The target was bacterial dihydrofolate reductase.

Target sequence: MLLPESDLPHASILVAMTRDRLIGTGTSLPWHLPEDLALFRRLTLGNTVIMGHNTFRSIGSPLAGRANIVLSRTITELEGVLVCHSFAESLGVARELGKPLFFIGGAEVYRQALPVVDTLHISWVKGTFRGDRYFPEIDFGGWQEREVCEFNGFRYVRYQQVTQHIS

Starting nanobody (both chains numbered sequentially): QVKLQESGGGLVQPGESLTLSCAVSVRLRRIFGNGWYRQAPGKQREMVASIFSSGREYYLDSVKGRFTVSRDNTKNTVKLQMNSLKPEDTAIYYCNAILSSNGTLSIYWGQGTQVTVSS

Backbone model:
Amino acid sequence: MLLPESDLPHASILVAMTRDRLIGTGTSLPWHLPEDLALFRRLTLGNTVIMGHNTFRSIGSPLAGRANIVLSRTITELEGVLVCHSFAESLGVARELGKPLFFIGGAEVYRQALPVVDTLHISWVKGTFRGDRYFPEIDFGGWQEREVCEFNGFRYVRYQQVTQHIS
Amino acid sequence: QVKLQESGGGLVQPGESLTLSCAVSVRLRRIFGNGWYRQAPGKQREMVASIFSSGREYYLDSVKGRFTVSRDNTKNTVKLQMNSLKPEDTAIYYCNAILSSNGTLSIYWGQGTQVTVSS
């Protein structure tokens, strides 16, 4: 039995990706999905977001109404965000904030987040695109679909981990 | 505007102790968290210790058991007690303050104080 991370608030991954797990190219996305951006805002507003520096550069500015944490080994300060030097540091701050927590990319952040989240918010982007950034491989056998919504250009699915917490 | 002023740095021998202090221009009760960070020449800044309004403390593994962070609400200061100092602890030490309002973070930094442990 895997024990959850102690005292971490509800933690989720939020990602848009193709069937082949493509999430982007460098600091950009090869698609434009305004309904996915609206969904992203609705889910994260009032809450904590953790992202890598390349993801922050792609977004361009701090996400208003959210606690912004950026992981970077090399950057010390960015206006409007807390820069954490390690994944562990970021989890400590998120624990203290006590709000729902969303990991929003990129690939290295997702890799580190997978062992600690109980929820996946995946926007399955339709179509074929070129890029070089991919979401880590995941065995969906341990996850159950809880919500499915169809949008123009993508299918949103919320997954819950089936082996989570037994009291 | 939050102002932070570090003091207590200096030159010491290996094994000695120093206490760093950080004076904060607003009441500590308004502050969500305080941290001590350090940056050695040619190296990246790293978190050394932090303390939050909950009272929880977090430490870099290499300083656990040697360094202790604390807040004094009466004097409006944040302190870092540094014991058993080693040459690898040589760095500029910075304090910060994190305020949280409606989910938005505001971060303020001091100017830093030099700690040198002779080799």
């Amino acid at each position: 039995m895997l024990l959850p991370e102690s005292d971490l608030p509800h933690a989720s991954i939020l990602v848009a990706m193709t069937r082949d797990r493509l999430i982007g190219t460098g600091t950009s996305l090869p698609w434009h999905l305004p309904e996915d951006l609206a969904l992203f805002r609705r889910l994260t507003l009032g809450n904590t977001v953790i992202m890598g520096h390349n993801t922050f550069r792609s977004i361009g500015s701090p996400l208003a109404g959210r606690a912004n944490i950026v992981l970077s080994r090399t950057i010390t300060e960015l206006e409007g965000v807390l820069v954490c030097h390690s994944f562990a540091e970021s989890l400590g701050v998120a624990r203290e904030l006590g709000k729902p927590l969303f990991f929003i990319g990129g690939a290295e952040v997702y890799r580190q987040a997978l062992p600690v989240v109980d929820t996946l918010h995946i926007s399955w982007v339709k179509g074929t695109f070129r890029g070089d950034r991919y979401f880590p491989e995941i065995d969906f056998g341990g996850w159950q679909e809880r919500e499915v919504c169809e949008f123009n250009g993508f299918r949103y699915v919320r997954y819950q981990q089936v082996t989570q917490h037994i009291s | 505007q939050v102002k932070l002023q570090e003091s207590g740095g200096g030159l010491v021998q290996p094994g000695e102790s120093l206490t760093l202090s950080c004076a904060v221009s607003v009441r500590l009760r308004r502050i969500f968290g305080n941290g001590w960070y350090r940056q050695a020449p040619g190296k990246q800044r790293e978190m050394v210790a932090s303390i939050f309004s909950s009272g929880r403390e977090y430490y870099l593994d290499s300083v656990k058991g040697r360094f202790t962070v604390s807040r004094d609400n009466t004097k409006n200061t944040v302190k870092l007690q540094m014991n058993s100092l080693k040459p690898e602890d040589t760095a500029i030490y910075y304090c910060n303050a994190i305020l949280s309002s409606n989910g938005t973070l505001s971060i303020y930094w001091g100017q830093g104080t030099q700690v040198t442990v002779s080799s």

All structures were models, and whether a substitution strengthened, weakened or maintained binding was decided by computation, not measurement.

## Variant 1: S54A, I107M

In the binder, Ser54 of CDR2 hydrogen-bonded to Glu96 on a target helix, and Ile107 of CDR3 lay against target Val81 and Leu82. Computed binding held about level, so the starting design remained the running best. Ala54 only grazed Glu96, while Met107 kept the Leu82 contact and binder Leu105 reached target Leu97. The serine's hydrogen bond seemed dispensable, at least in this combination.

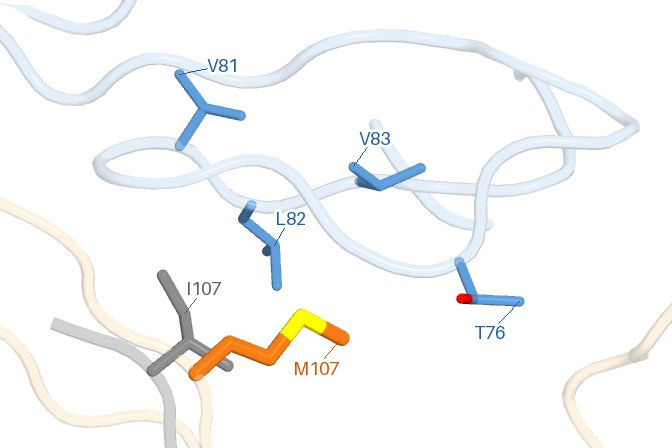
I107M near target Val81, Leu82 and Val83, with the old side chain gray, the new one orange and target residues blue. Only one of the repeated predictions is pictured each time, with dashes for its possible hydrogen bonds; the description keeps to bonds found in a majority of the models.

## Variant 2: F32K, I98Y, G103K

Phe32 in CDR1 rested against target Glu96 and Leu97. In CDR3, Ile98 touched target Leu82, and Gly103 formed a backbone hydrogen bond with target Ala67. The variant scored far below the running best and could not be placed reliably on the target. Altering two hydrophobic contacts may have been costly, but no single substitution could be blamed.

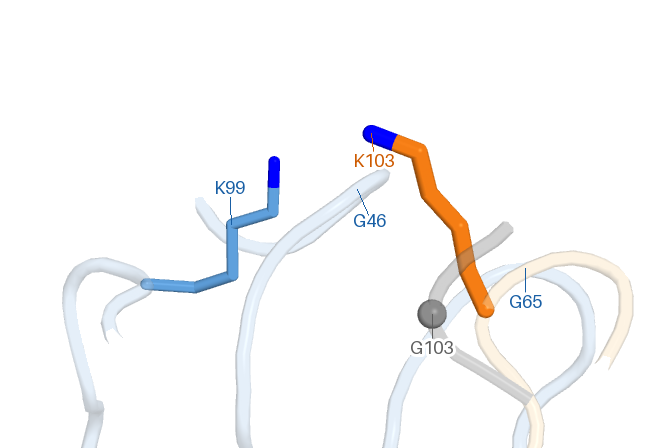
G103K near target Gly46, Gly65 and Lys99.

## Variant 3: S54L, R56Y, N102Q

Binder Ser54 and Arg56 both engaged target Glu96, by a hydrogen bond and a salt bridge respectively. Arg56 also leaned on target Arg95, while Asn102 in CDR3 just brushed target Gly65. Computed binding went down sharply. No dependable model of the complex emerged, possibly because leucine and tyrosine offered the acidic Glu96 bulk and no positive charge.

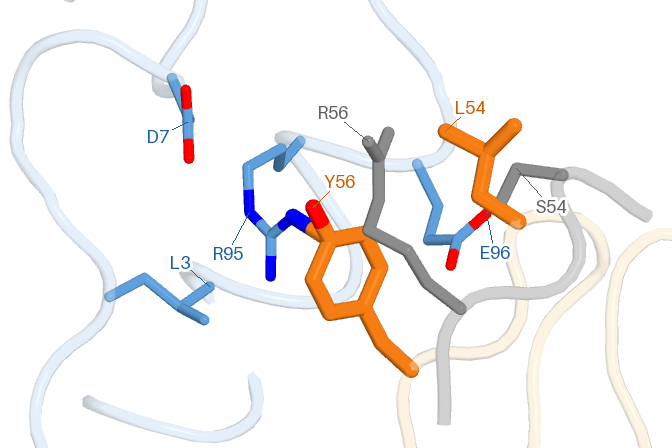
R56Y and S54L near target Asp7, Arg95 and Glu96.

## Variant 4: G103L

With no side chain, binder Gly103 met the target through its backbone hydrogen bond to Ala67. Leucine here was predicted to boost binding, and the variant became the running best. The hydrogen bond disappeared, as did binder Leu105's contact with Ala67, but Leu103 settled against Gly46 and Arg66 in the target's loops. Binder Tyr37 and Tyr58 also gained packing against target Glu89 and Arg95, respectively. Burying nonpolar surface probably outweighed the lost bond.

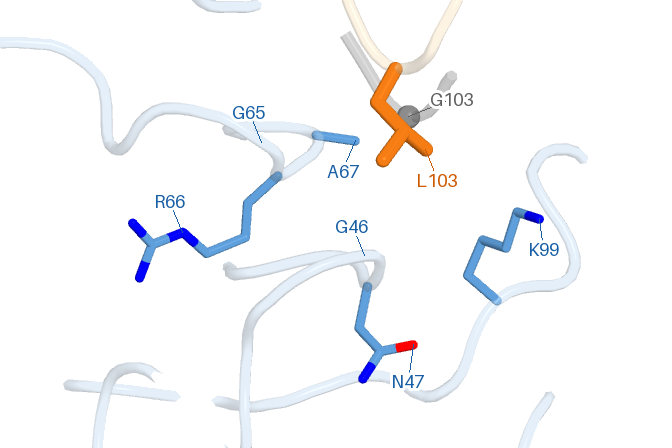
G103L among target Gly46, Gly65, Arg66 and Ala67.

## Variant 5: R56Y, Y58F

Binder Arg56 formed its salt bridge with target Glu96 while lying near the like-charged target Arg95. Tyr58, also in CDR2, covered target Gly92, Arg95 and Glu96 and hydrogen-bonded to the last. The pair scored far below the running best, and its binding mode was unresolved. Removing both the charge and the hydroxyl directed at Glu96 may have outweighed any relief of repulsion from Arg95.

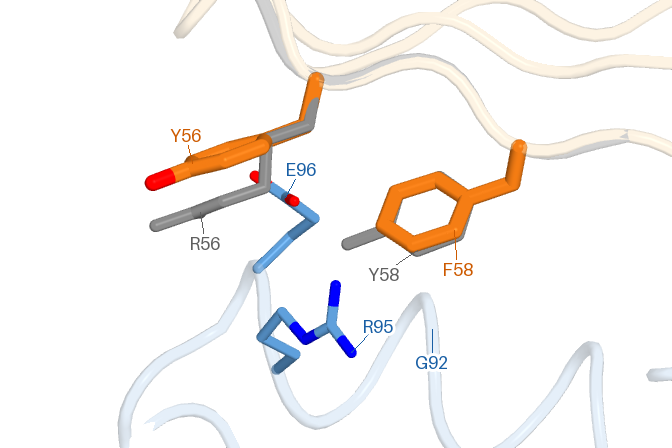
Y58F and R56Y, overlaid on the earlier design's pose, with target Gly92, Arg95 and Glu96.

## Variant 6: S54R

This substitution replaced only the small binder serine that hydrogen-bonded to target Glu96. Computed binding went down steeply. Although its charge looked complementary, Arg54 hardly reached Glu96. Binder Arg56 gained a salt bridge to target Asp7, but Tyr37 and Tyr58 lost the packing acquired in variant 4. Since alanine had been tolerated, the arginine's size or charge was a likelier cause than the missing hydroxyl.

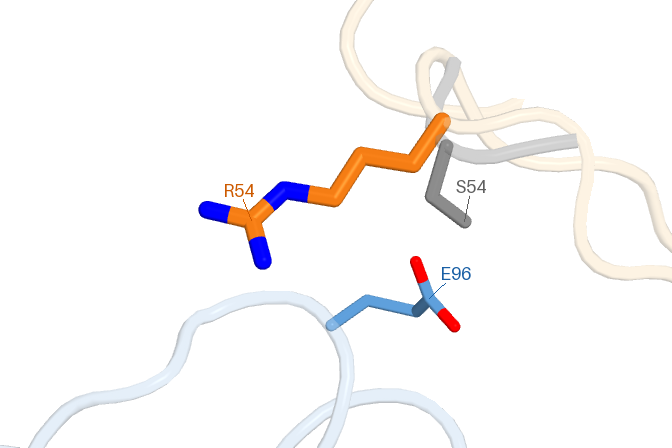
S54R beside target Glu96.

## Variant 7: Y58P

The ring of binder Tyr58 lay along the target helix at Gly92, Arg95 and Glu96. Proline was predicted to diminish binding greatly. Pro58 made no lasting contact, and framework Met47 came away from target Glu89, although binder Arg56 reached target Asp7. Proline supplied nothing in place of the tyrosine's interactions and, lacking a backbone NH, may have distorted the binder's strand.

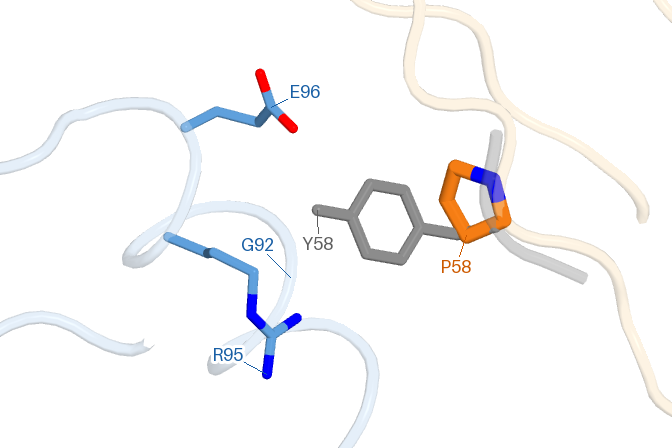
Y58P facing target Gly92, Arg95 and Glu96.

## Variant 8: I98Y

Binder Ile98 made a hydrophobic contact with Leu82 on a target strand. With tyrosine there, the design scored far below the running best. Tyr98 still touched Leu82, while binder Tyr58 lost target Arg95 and binder Leu105 regained target Ala67. These small shifts did not explain so large a drop, though the bigger, more polar ring may have fitted poorly.

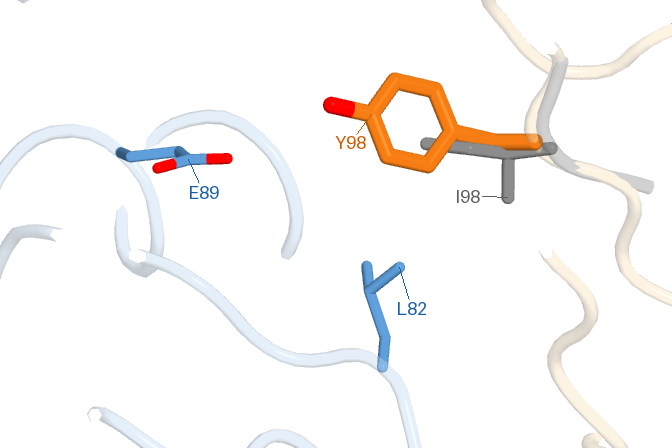
I98Y near target Leu82 and Glu89.

## Variant 9: S54T, R56T

Binder Ser54 supplied a hydrogen bond to target Glu96, and Arg56 a salt bridge to it along with contact to target Arg95. Computed binding went down with the two threonines. Thr54 preserved the hydrogen bond, but Thr56 merely touched Glu96, and binder Tyr58 slipped off Arg95. The lost salt bridge was a plausible cause, though neither substitution was tried alone.

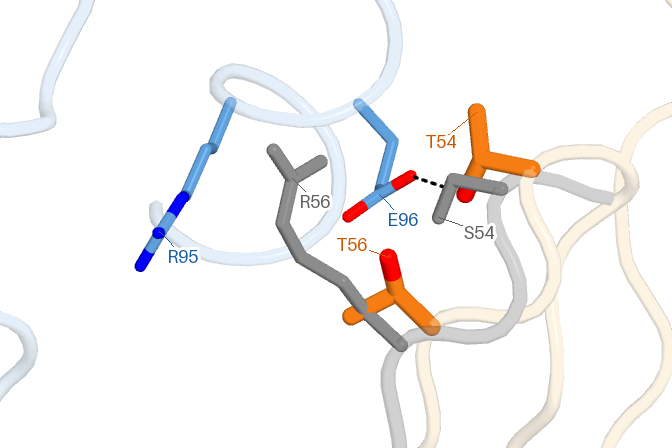
R56T and S54T beside target Arg95 and Glu96.

## Variant 10: S54L, R56I, S100G

Binder Ser54 and Arg56 were polar partners of target Glu96, whereas Ser100 in CDR3 only skimmed target Leu97. Together the substitutions were predicted to diminish binding severely, and the complex could not be modelled with confidence. As in variant 3, hydrophobic side chains probably suited the glutamate poorly. Gly100 may also have loosened CDR3.

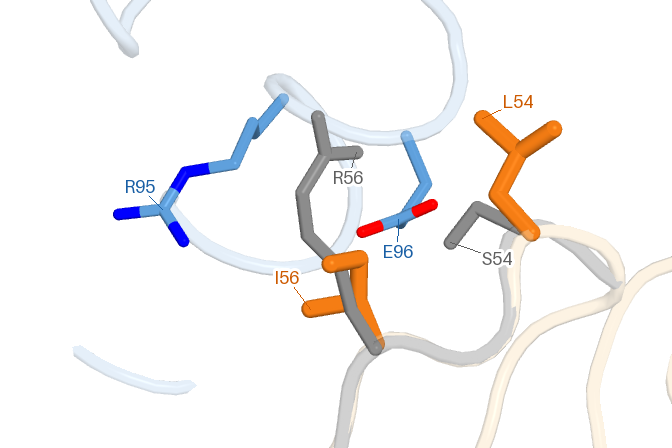
R56I and S54L, overlaid on the earlier design's pose, with target Arg95 and Glu96.

## Variant 11: R29S, F52Y, L103N

Arg29 in CDR1 had no regular target partner. Phe52 in CDR2 lay against target Val93 and Glu96, and binder Leu103 against target Gly46 and Arg66. This variant scored well below the running best, a large loss. Ser29 stayed clear of the target and Tyr52 kept the same contacts. Asn103 retained Gly46 and restored the backbone bond to target Ala67, but lost Arg66. That fitted a preference for leucine at 103, although the added hydroxyl at 52 could also have been unwelcome beside Val93.

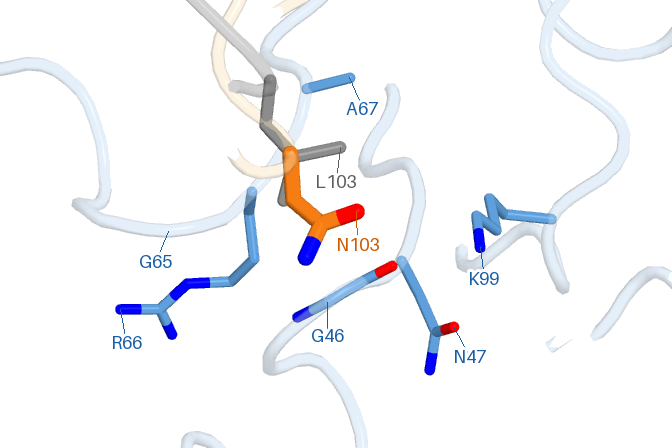
L103N among target Gly46, Gly65, Arg66 and Ala67.

## Variant 12: I98G

This substitution removed the binder side chain that met target Leu82. Computed binding went far down, and no trustworthy placement was found. Glycine probably left a gap and made the base of CDR3 more flexible. Taken with variant 8, this suggested that position 98 needed a hydrophobic residue of about isoleucine's size.

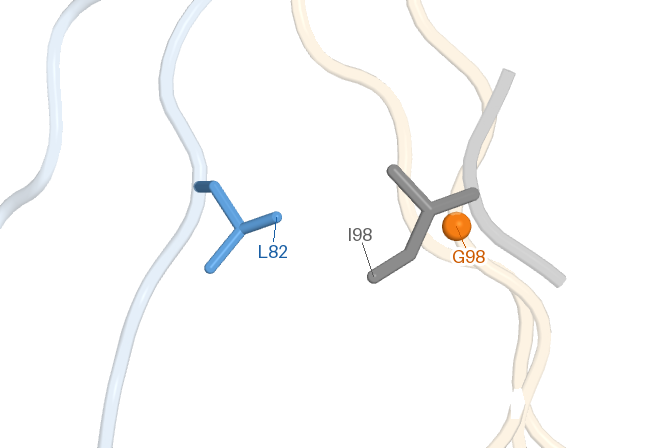
I98G beside target Leu82.

## Variant 13: F32L, S54R

Binder Phe32 sat against target Glu96 and Leu97, and binder Ser54 hydrogen-bonded to Glu96. The combination was predicted to diminish binding markedly. Leu32 kept both contacts, and this time Arg54 lay against Glu96 with a backbone hydrogen bond. CDR2 gained other contacts, but framework Tyr37 and Met47 lost packing against target Glu89, and framework Gln44 left target Arg73. Arg54 may have tilted the binder. It had caused a large drop alone, so the effect of Leu32 remained unclear.

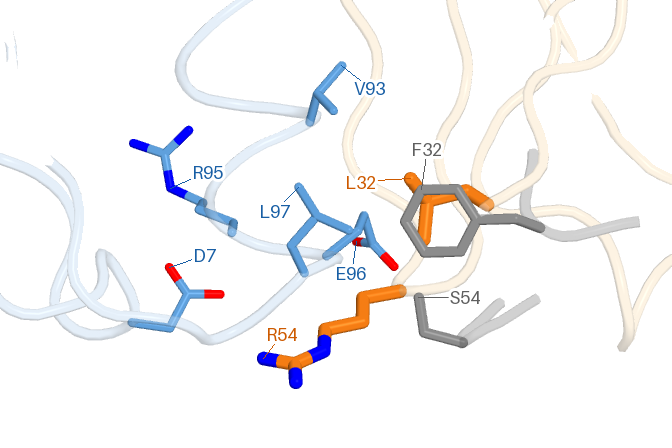
F32L and S54R near target Val93, Arg95, Glu96 and Leu97.

## Variant 14: S101R, I107R

In CDR3, Ser101 made no consistent target contact, and Ile107 touched target Leu82. Computed binding went up, and both substitutions entered the running best. Arg107 kept the Leu82 contact while adding a hydrogen bond to the backbone of target Val83 and a salt bridge to target Glu89. Binder Tyr58 lost its contact with target Arg95. Arginine's long stem and charged tip suited a hydrophobic spot beside an acid. Arg101 found no partner, so Arg107 was the likelier contributor, though it was not tested alone.

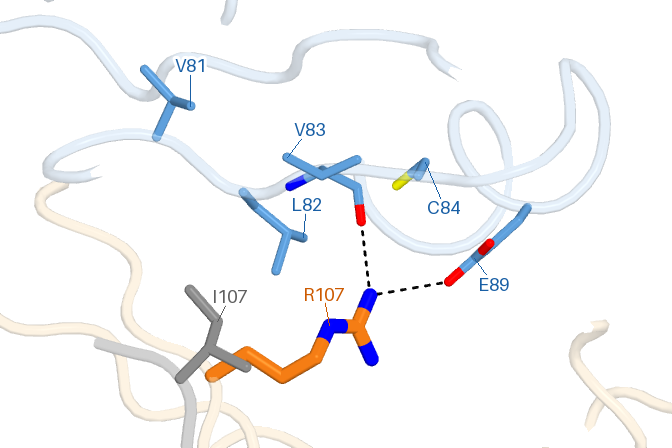
I107R near target Leu82, Val83 and Glu89.

## Variant 15: Y58E, S100K, N102G

Binder Tyr58 touched target Gly92 and hydrogen-bonded to target Glu96. Binder Ser100 grazed target Leu97, and Asn102 had no stable partner. The variant scored above the running best and replaced it, carrying all three substitutions forward. Glu58 formed a salt bridge with target Arg95, Lys100 lay against Leu97, and Gly102 stayed free. Binder Phe32 also reached target Val93, Phe52 reached Gly92, and Ser53 hydrogen-bonded to Glu96, while Arg56 lay less closely against Glu96. Unlike proline, glutamate offered a new interaction for those it removed. That may have helped, but the gain could not be assigned to one substitution.

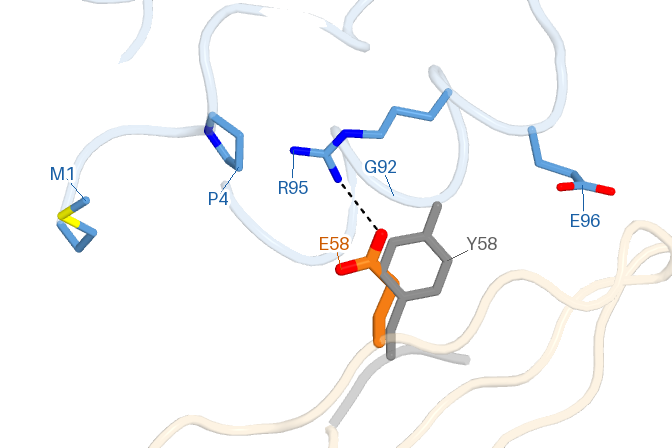
Y58E near target Gly92, Arg95 and Glu96.

## Variant 16: S53K

Ser53 in CDR2 hydrogen-bonded to target Glu96. Lysine left computed binding essentially unchanged and was not carried forward. Lys53 made only a glancing contact with Glu96, with no salt bridge. The serine's bond was apparently expendable, perhaps because its neighbours still engaged the glutamate.

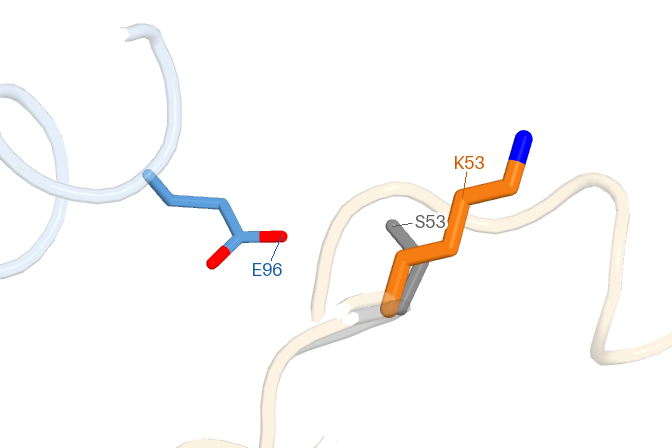
S53K beside target Glu96.

## Variant 17: R30S

Arg30 in CDR1 had no persistent contact with the target. The variant scored about even with the running best, which was retained. Ser30 made no lasting contact either, consistent with a position outside the interface.

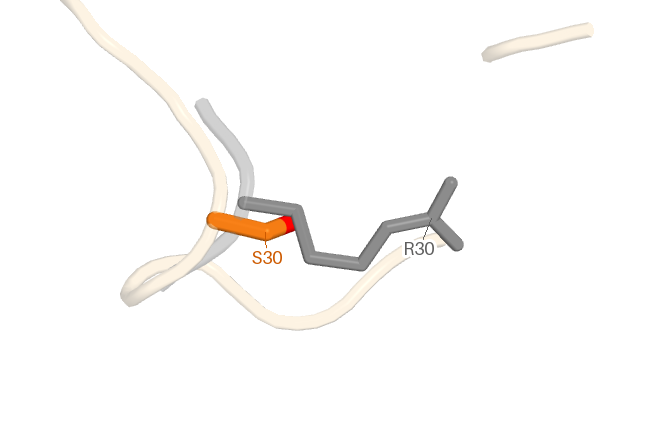
R30S, with no target residue close enough to be drawn.

## The final design and the target's preferences

The overall best was variant 15, carrying Y58E, S100K, S101R, N102G, L103 from G103L, and I107R. Its computed binding was far above that of the starting design, and its interface was modelled with confidence.

Final sequence: QVKLQESGGGLVQPGESLTLSCAVSVRLRRIFGNGWYRQAPGKQREMVASIFSSGREEYLDSVKGRFTVSRDNTKNTVKLQMNSLKPEDTAIYYCNAILKRGLTLSRYWGQGTQVTVSS

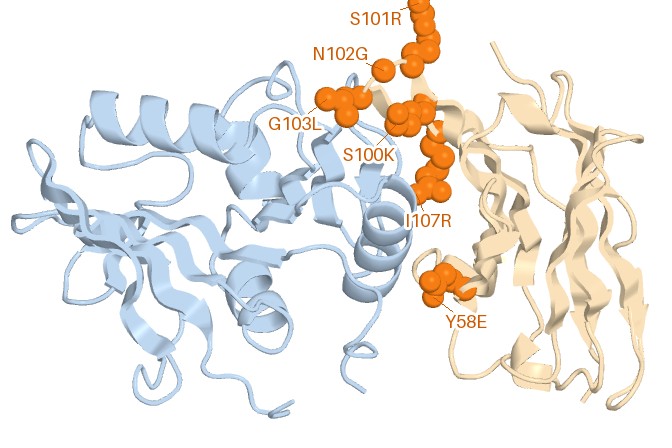
The final complex, with the target pale blue, the binder pale orange and side chains that differ from the start as orange spheres.

Along the target helix, the predictions favored matched charges and polar groups: binder Arg56 paired with target Glu96 and Asp7, binder Glu58 with target Arg95, and a small residue such as serine at 54 beside Glu96. Binder Phe32 and Phe52 covered the helix around Val93, and framework Tyr37 hydrogen-bonded to target Glu89.

In CDR3, they favored the medium-sized hydrophobic Ile98 against target Leu82, and Leu103 against target Gly46, Gly65, Arg66 and Ala67. Leu105 spanned target Leu82 and Leu97, and Lys100 also met Leu97. Position 107 suited an arginine that could touch Leu82 while reaching the Val83 backbone and Glu89. Binder positions 30 and 53 each tolerated the substitution tried.

The predictions disfavored arginine at 54, proline at 58, and tyrosine or glycine at 98. Every variant that put leucine at 54 or removed Arg56 also had lower computed binding, although those substitutions always came with others.